User: The target is an ABM domain-containing protein from Rothia.

Target sequence: MIGVYAGVSVKPEHVEEFLKTIEPLVTASRQDEGNVSYDFGAVSDTDFAFIERWESRELLEKHMGTEHFQKAVAAWEPLLSSELDVRIVNFR

Starting minibinder: MTPEEARVAEIKRLARRQFRTMHKLFRLVYDDPEPDELDEEDERLYDEALRAAKAEAGGPTANEELFRRTFRRVAFEKLKEKFRRRARARQ

The predicted pose of the binder on its target:
Amino acid sequence: MIGVYAGVSVKPEHVEEFLKTIEPLVTASRQDEGNVSYDFGAVSDTDFAFIERWESRELLEKHMGTEHFQKAVAAWEPLLSSELDVRIVNFR
Amino acid sequence: MTPEEARVAEIKRLARRQFRTMHKLFRLVYDDPEPDELDEEDERLYDEALRAAKAEAGGPTANEELFRRTFRRVAFEKLKEKFRRRARARQ
Repeated sequence: MIGVYAGVSVKPEHVEEFLKTIEPLVTASRQDEGNVSYDFGAVSDTDFAFIERWESRELLEKHMGTEHFQKAVAAWEPLLSSELDVRIVNFR
Repeated sequence: MTPEEARVAEIKRLARRQFRTMHKLFRLVYDDPEPDELDEEDERLYDEALRAAKAEAGGPTANEELFRRTFRRVAFEKLKEKFRRRARARQ
């Protein structure tokens, strides 16, 4: 099992547009093979995080290839104030 | 510039940005030390994905949804193969 942290910083004027993309992404991602958990939350008014657990790196990689993931990331490109902050967590 | 030419340029610009984002995500997933800048192999993989999408959809505007979906699928598979190969070489 591996963890994923994905930090997302959003331009203030685009926060509402960004948040509209979240529920479809989370709902679809929780159905992906190997997803143990997939949660989204706010760090501040403009900074957000995904906290995920996957059964394996291979199943995380498969998730990255799904249409719902790729469409969401593509939609975010003009909305973000900085690059995604993605970190892989190897549990002890 | 005609509306169609503008649309083709936009579709290609989006494809390029999507490819760069996939490349970054693969680097992070594989903990690969390769720099952000796309190398000569990356440029070939990008071009191959564009050609595959063109062949499948008939062109960027002929079936835009099929073109974009095919590009994403092919780019993902080619980058997966590259980064899996690089990971094995580090073992």

Every structure and binding effect described here is predicted by computation, not measured.

The first design makes the substitution F76L in the binder, whose F76 rests against target E61, M64 and G65. What happens?

Advisor: Computed binding goes down sharply. Of those partners, L76 keeps only G65, so leucine probably cannot cover the patch that the aromatic ring spans. The starting sequence remains the working design.

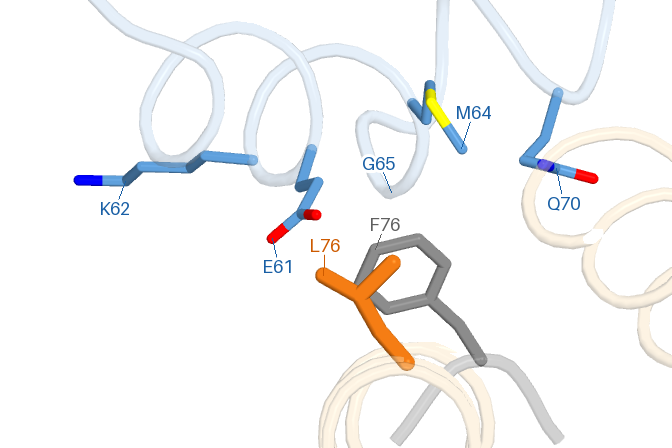
F76L beside target E61, K62, M64, G65 and Q70, with the old side chain gray, the new one orange and target residues blue. Each close-up shows one of several predicted models, with close polar atoms joined by dashes; the text follows the consensus of the predictions, so the two can differ.

User: What about R17N with K24R? Binder R17 touches target E77, while K24 forms a salt bridge with target E83 and a hydrogen bond to the backbone of target L84.

Advisor: The pair is predicted to be helpful, and both enter the working design. N17 adds a hydrogen bond to target E77, and R24 keeps the lysine's contacts. The new bond may contribute, but neither substitution is tested alone.

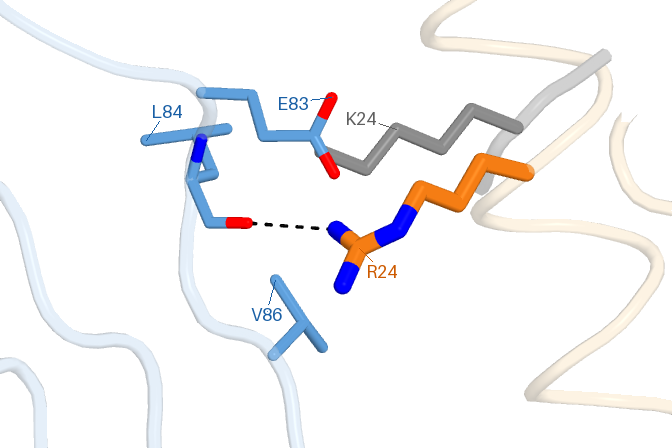
K24R beside target E83, L84 and V86.

User: Next come M22L and R24V. Binder M22 grazes target Q70, and R24 holds target E83 and L84.

Advisor: This is predicted to destabilize the complex greatly, so neither is kept. L22 still only grazes its neighbor, while V24 loses both the salt bridge and the hydrogen bond. The short, uncharged valine is the likelier cause.

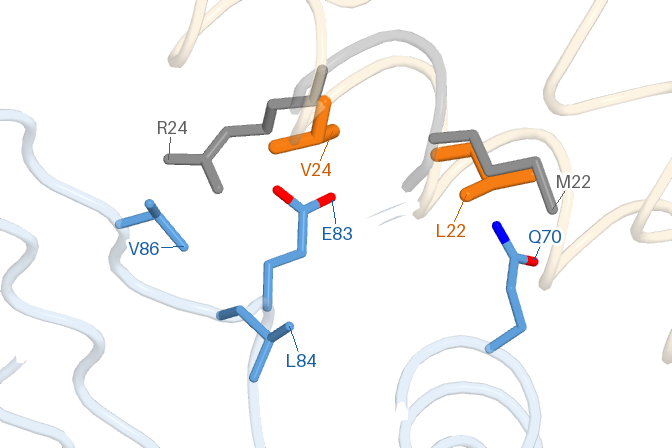
R24V and M22L near target Q70, E83, L84 and V86.

User: Suppose that same arginine changes through R24D, alongside L14I. Binder L14 lies against target E77.

Advisor: Computed binding goes down, and the working design stands. I14 has no steady target contact, and D24 replaces the arginine's bonds with a negative charge near target E83, which probably repels it.

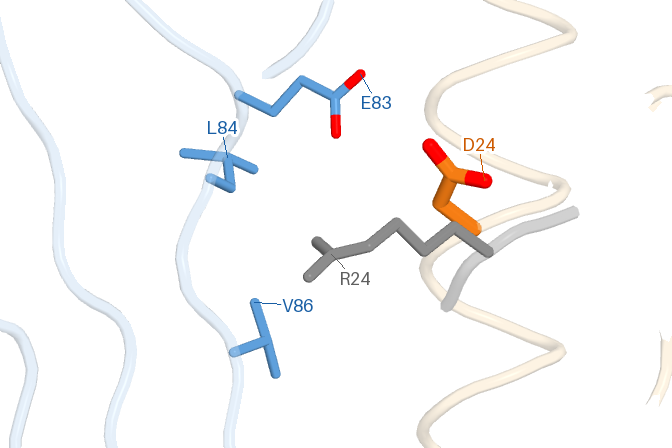
R24D beside target E83, L84 and V86.

User: And L14E with D39S? Binder L14 touches target E77, while D39, in a loop, has no lasting partner on the target.

Advisor: Computed binding goes up, and both are carried forward. Neither new residue contacts the target steadily. Binder V29 regains a backbone hydrogen bond to target R57, while binder R13 loses a salt bridge to target E77. These contacts do not clearly explain the gain.

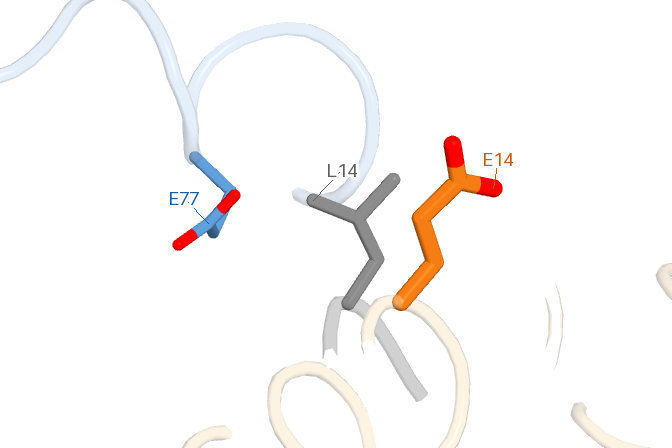
L14E near target E77.

User: How do V29A and R84K fare? Besides that backbone bond, binder V29 nestles against target R57 and M64, and R84 forms a salt bridge with target E61.

Advisor: Together they are predicted to be very harmful and are dropped. A29 retains only the backbone bond, and K84 hardly reaches target E61. Both side chains are shorter, so lost reach at either could be responsible.

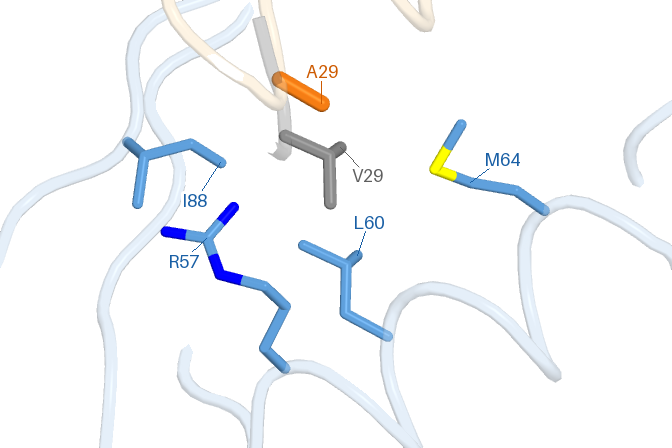
V29A among target R57, L60, M64 and I88.

User: What does R72E do alone? Binder R72, on the third helix, pairs with target E67 and leans on target Q70.

Advisor: It is predicted to destabilize the complex severely, so arginine stays. E72 loses the salt bridge and only brushes target Q70. An acid probably fits poorly near the acidic target E67.

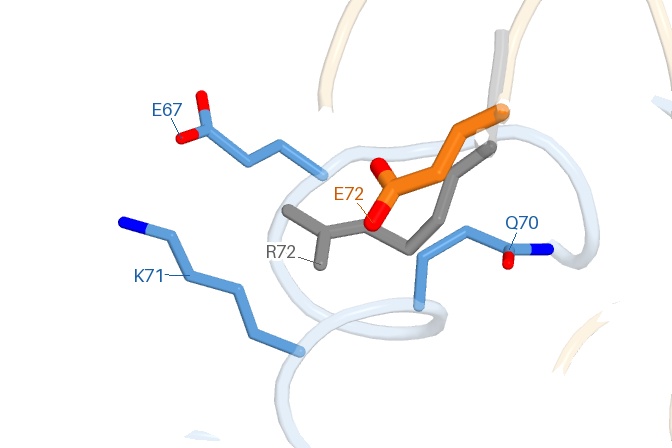
R72E beside target E67, Q70 and K71.

User: Consider F26V with F76A. Both binder rings contact target E61 and M64, and F76 also covers target G65.

Advisor: Computed binding falls steeply, and both rings are retained. V26 just skims target M64, and A76 target Q70. The small side chains likely leave the patch around target M64 poorly covered.

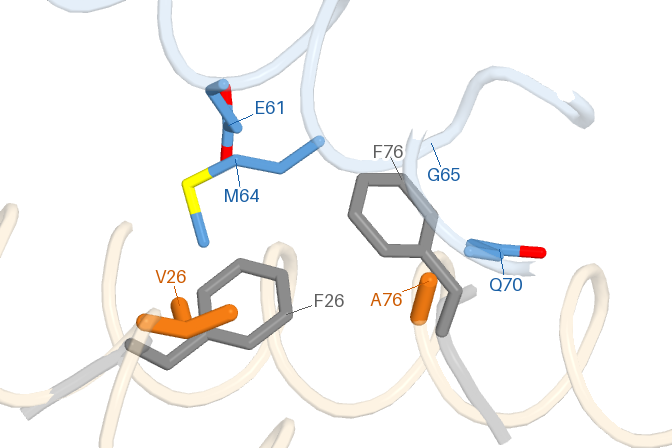
F76A and F26V near target E61, M64, G65 and Q70.

User: What about F76L in the current working design, where the ring still spans target E61, M64 and G65?

Advisor: Again it is predicted to be very harmful and is not kept. L76 reaches only target G65. New contacts elsewhere, including a hydrogen bond from binder Q18 to target Q70, apparently cannot compensate.

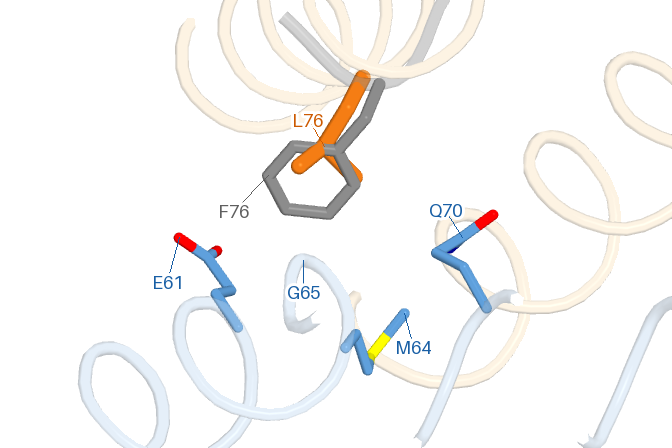
F76L beside target E61, M64, G65 and Q70.

User: The next design combines Q18I and F26L. Binder Q18 touches target A74, and F26 touches target E61 and M64.

Advisor: The pair is predicted to be harmless but offers no gain, so the working design is unchanged. I18 meets target V73 as well as A74, while L26 keeps only target M64. A gain at one site may offset a loss at the other.

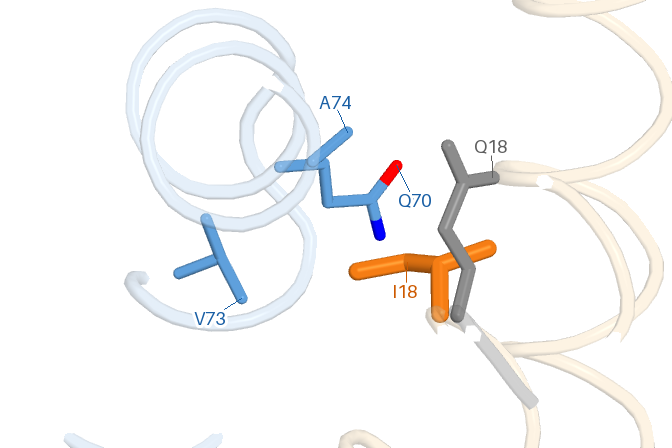
Q18I beside target Q70, V73 and A74.

User: And Q18R with F26N, starting from those same contacts?

Advisor: A large drop in computed binding rules this design out. R18 adds a salt bridge to target E77, but N26 scarcely meets target M64. Since the design with leucine holds up, binder position 26 probably needs a sizable hydrophobic side chain.

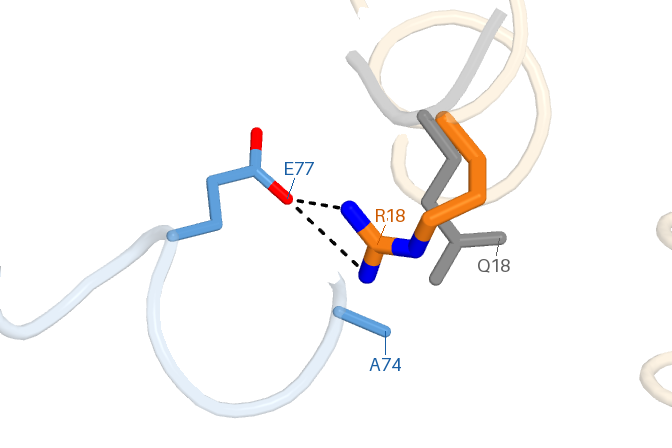
Q18R beside target A74 and E77.

User: Binder K80 lies against target E61. What follows from K80I?

Advisor: It is predicted to be harmful, so lysine stays. I80 still touches target E61, but binder F26 and F76 no longer do. Removing a positive charge near that acid, or shifting the neighboring rings, may account for it.

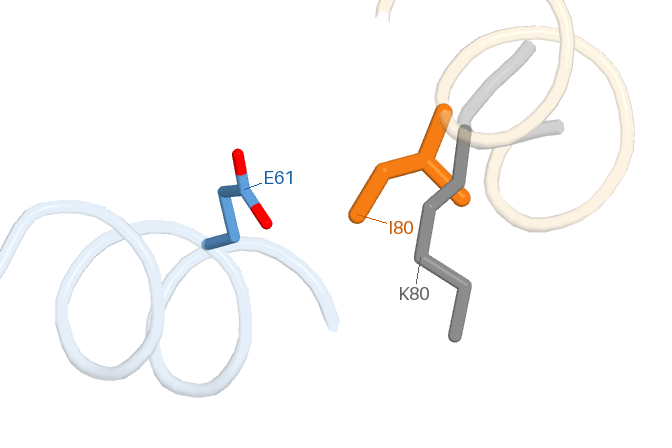
K80I beside target E61.

User: How about L25W with Y30H? Binder L25 contacts target F69 and V86, and Y30 both rests on and hydrogen-bonds to target E61.

Advisor: They are predicted to destabilize the complex and are set aside. W25 adds target M64, V73 and L84 to its partners, H30 keeps only the hydrogen bond, and binder Q18 loses target A74. Despite touching more, the bulky tryptophan may disturb how the helix sits.

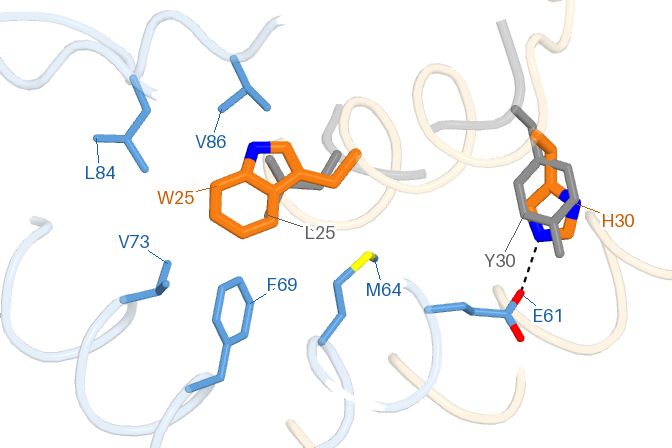
L25W and Y30H among target E61, M64, F69, V73, L84 and V86.

User: Now Y30H comes with R69L. Binder Y30 engages target E61 as before, and R69 lies along target E67.

Advisor: Computed binding is about level, and the working design stays. H30 keeps the hydrogen bond, while L69 largely withdraws from target E67. Histidine seems tolerated, which points toward tryptophan as the previous design's problem.

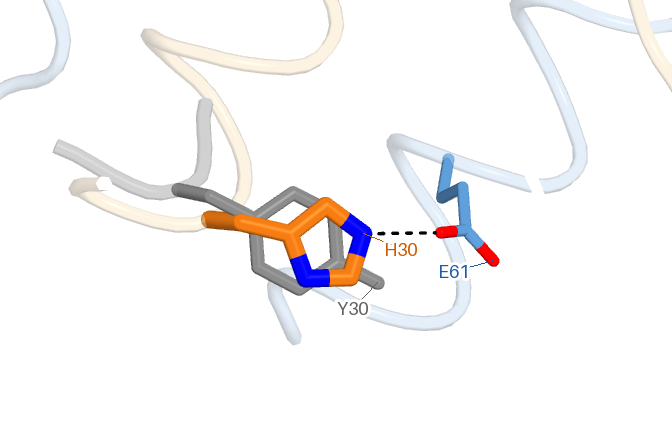
Y30H beside target E61.

User: What if F76R replaces the ring over target E61, M64 and G65?

Advisor: That is predicted to be highly harmful and is discarded. R76 forms a salt bridge with target E61 and hydrogen-bonds to its backbone, but loses target M64. Polar bonds apparently cannot replace the ring's hydrophobic fit.

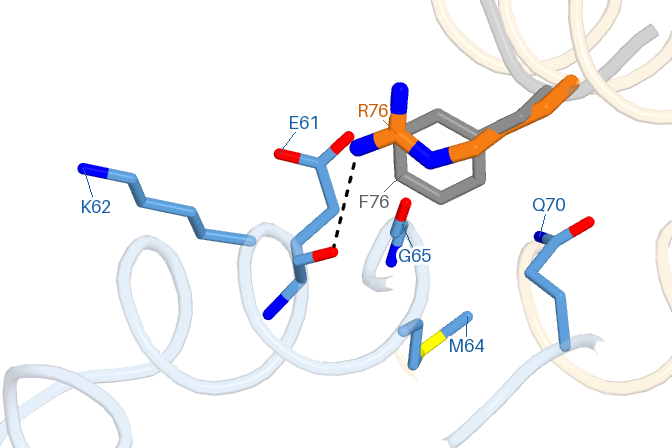
F76R beside target E61, K62, M64, G65 and Q70.

User: And F76R together with R84K, which alters the binder arginine paired with target E61?

Advisor: Computed binding again lands far below the working design, so neither is adopted. R76 behaves as before, and K84 makes no steady contact. Binder K80 picks up a salt bridge to target E61, but the missing ring probably dominates.

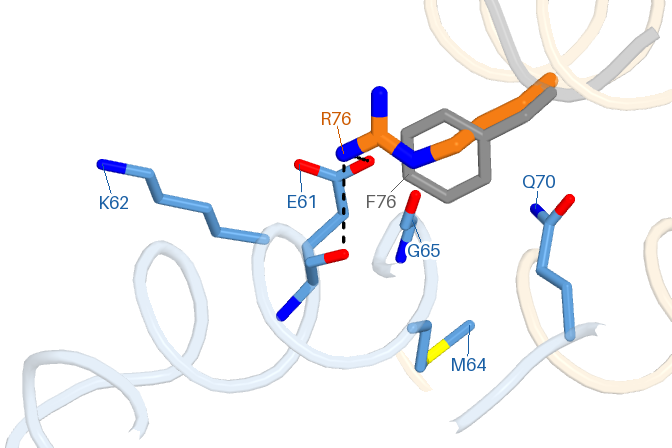
F76R near target E61, K62, M64, G65 and Q70.

User: Binder Q18, on the first helix, touches target A74. What does Q18F do?

Advisor: It is predicted to stabilize the complex and joins the working design. F18 spreads across target Q70, V73 and A74. Binder T21 also gains target V73, and binder M22 gains target M64 and F69. The broad ring likely helps seat the binder against this largely nonpolar surface.

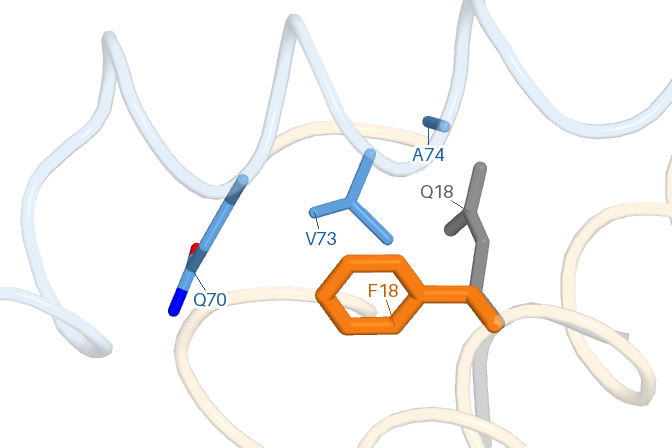
Q18F beside target Q70, V73 and A74.

User: What about F18L with R84P? Binder F18 has those new contacts, and R84 still pairs with target E61.

Advisor: Computed binding goes down a long way, and neither is kept. L18 touches only target V73, and P84 loses the salt bridge. Proline may also disrupt the third helix, though the two substitutions' effects cannot be separated.

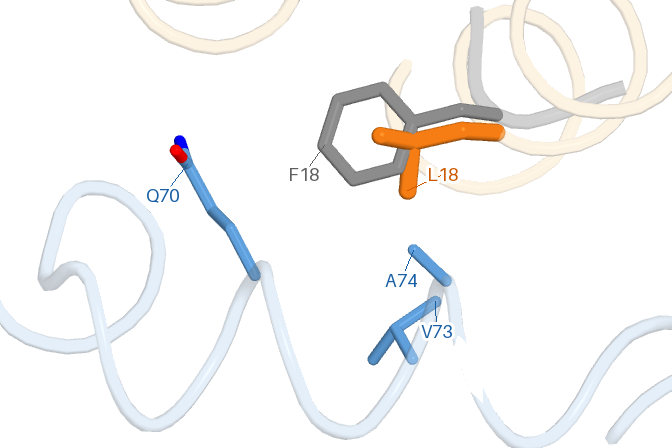
F18L beside target Q70, V73 and A74.

User: Which design ranks highest overall, and what does this target want?

Advisor: The best carries L14E, R17N, Q18F, K24R and D39S. Its predicted binding is far better than the start's, and its interface is modelled with confidence.

Its sequence: MTPEEARVAEIKREARNFFRTMHRLFRLVYDDPEPDELSEEDERLYDEALRAAKAEAGGPTANEELFRRTFRRVAFEKLKEKFRRRARARQ

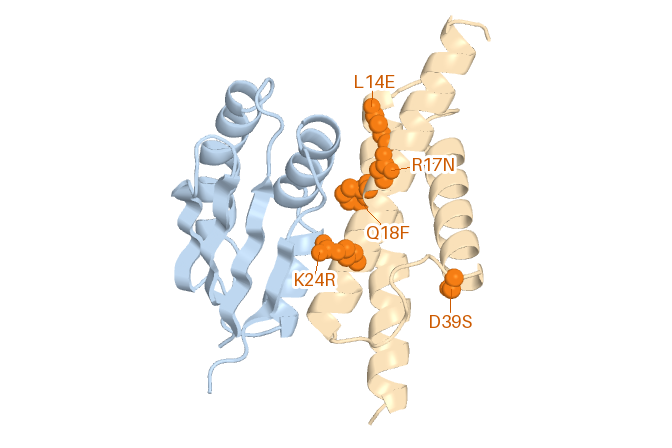
The whole final complex, with the target pale blue, the binder pale orange and side chains that differ from the start as orange spheres.

The predictions favor a hydrophobic center. The clearest preferences are binder F76 over target M64 and G65, and binder F18 across target Q70, V73 and A74. Paired substitutions suggest, less firmly, that the binder wants phenylalanine or leucine at 26, leucine at 25 and valine at 29.

Around that center, they favor positive binder residues facing the target's acids: R24 at target E83, R72 near target E67, and K80 and R84 at target E61. The evidence for positions 24 and 84 comes only from pairs. Binder N17 and Y30 supply hydrogen bonds, with histidine apparently acceptable at 30.

The predictions argue against placing acids at binder positions 24 or 72, shrinking the central rings to small side chains, trading F76 for leucine or arginine and, more tentatively, putting tryptophan at 25 or proline at 84.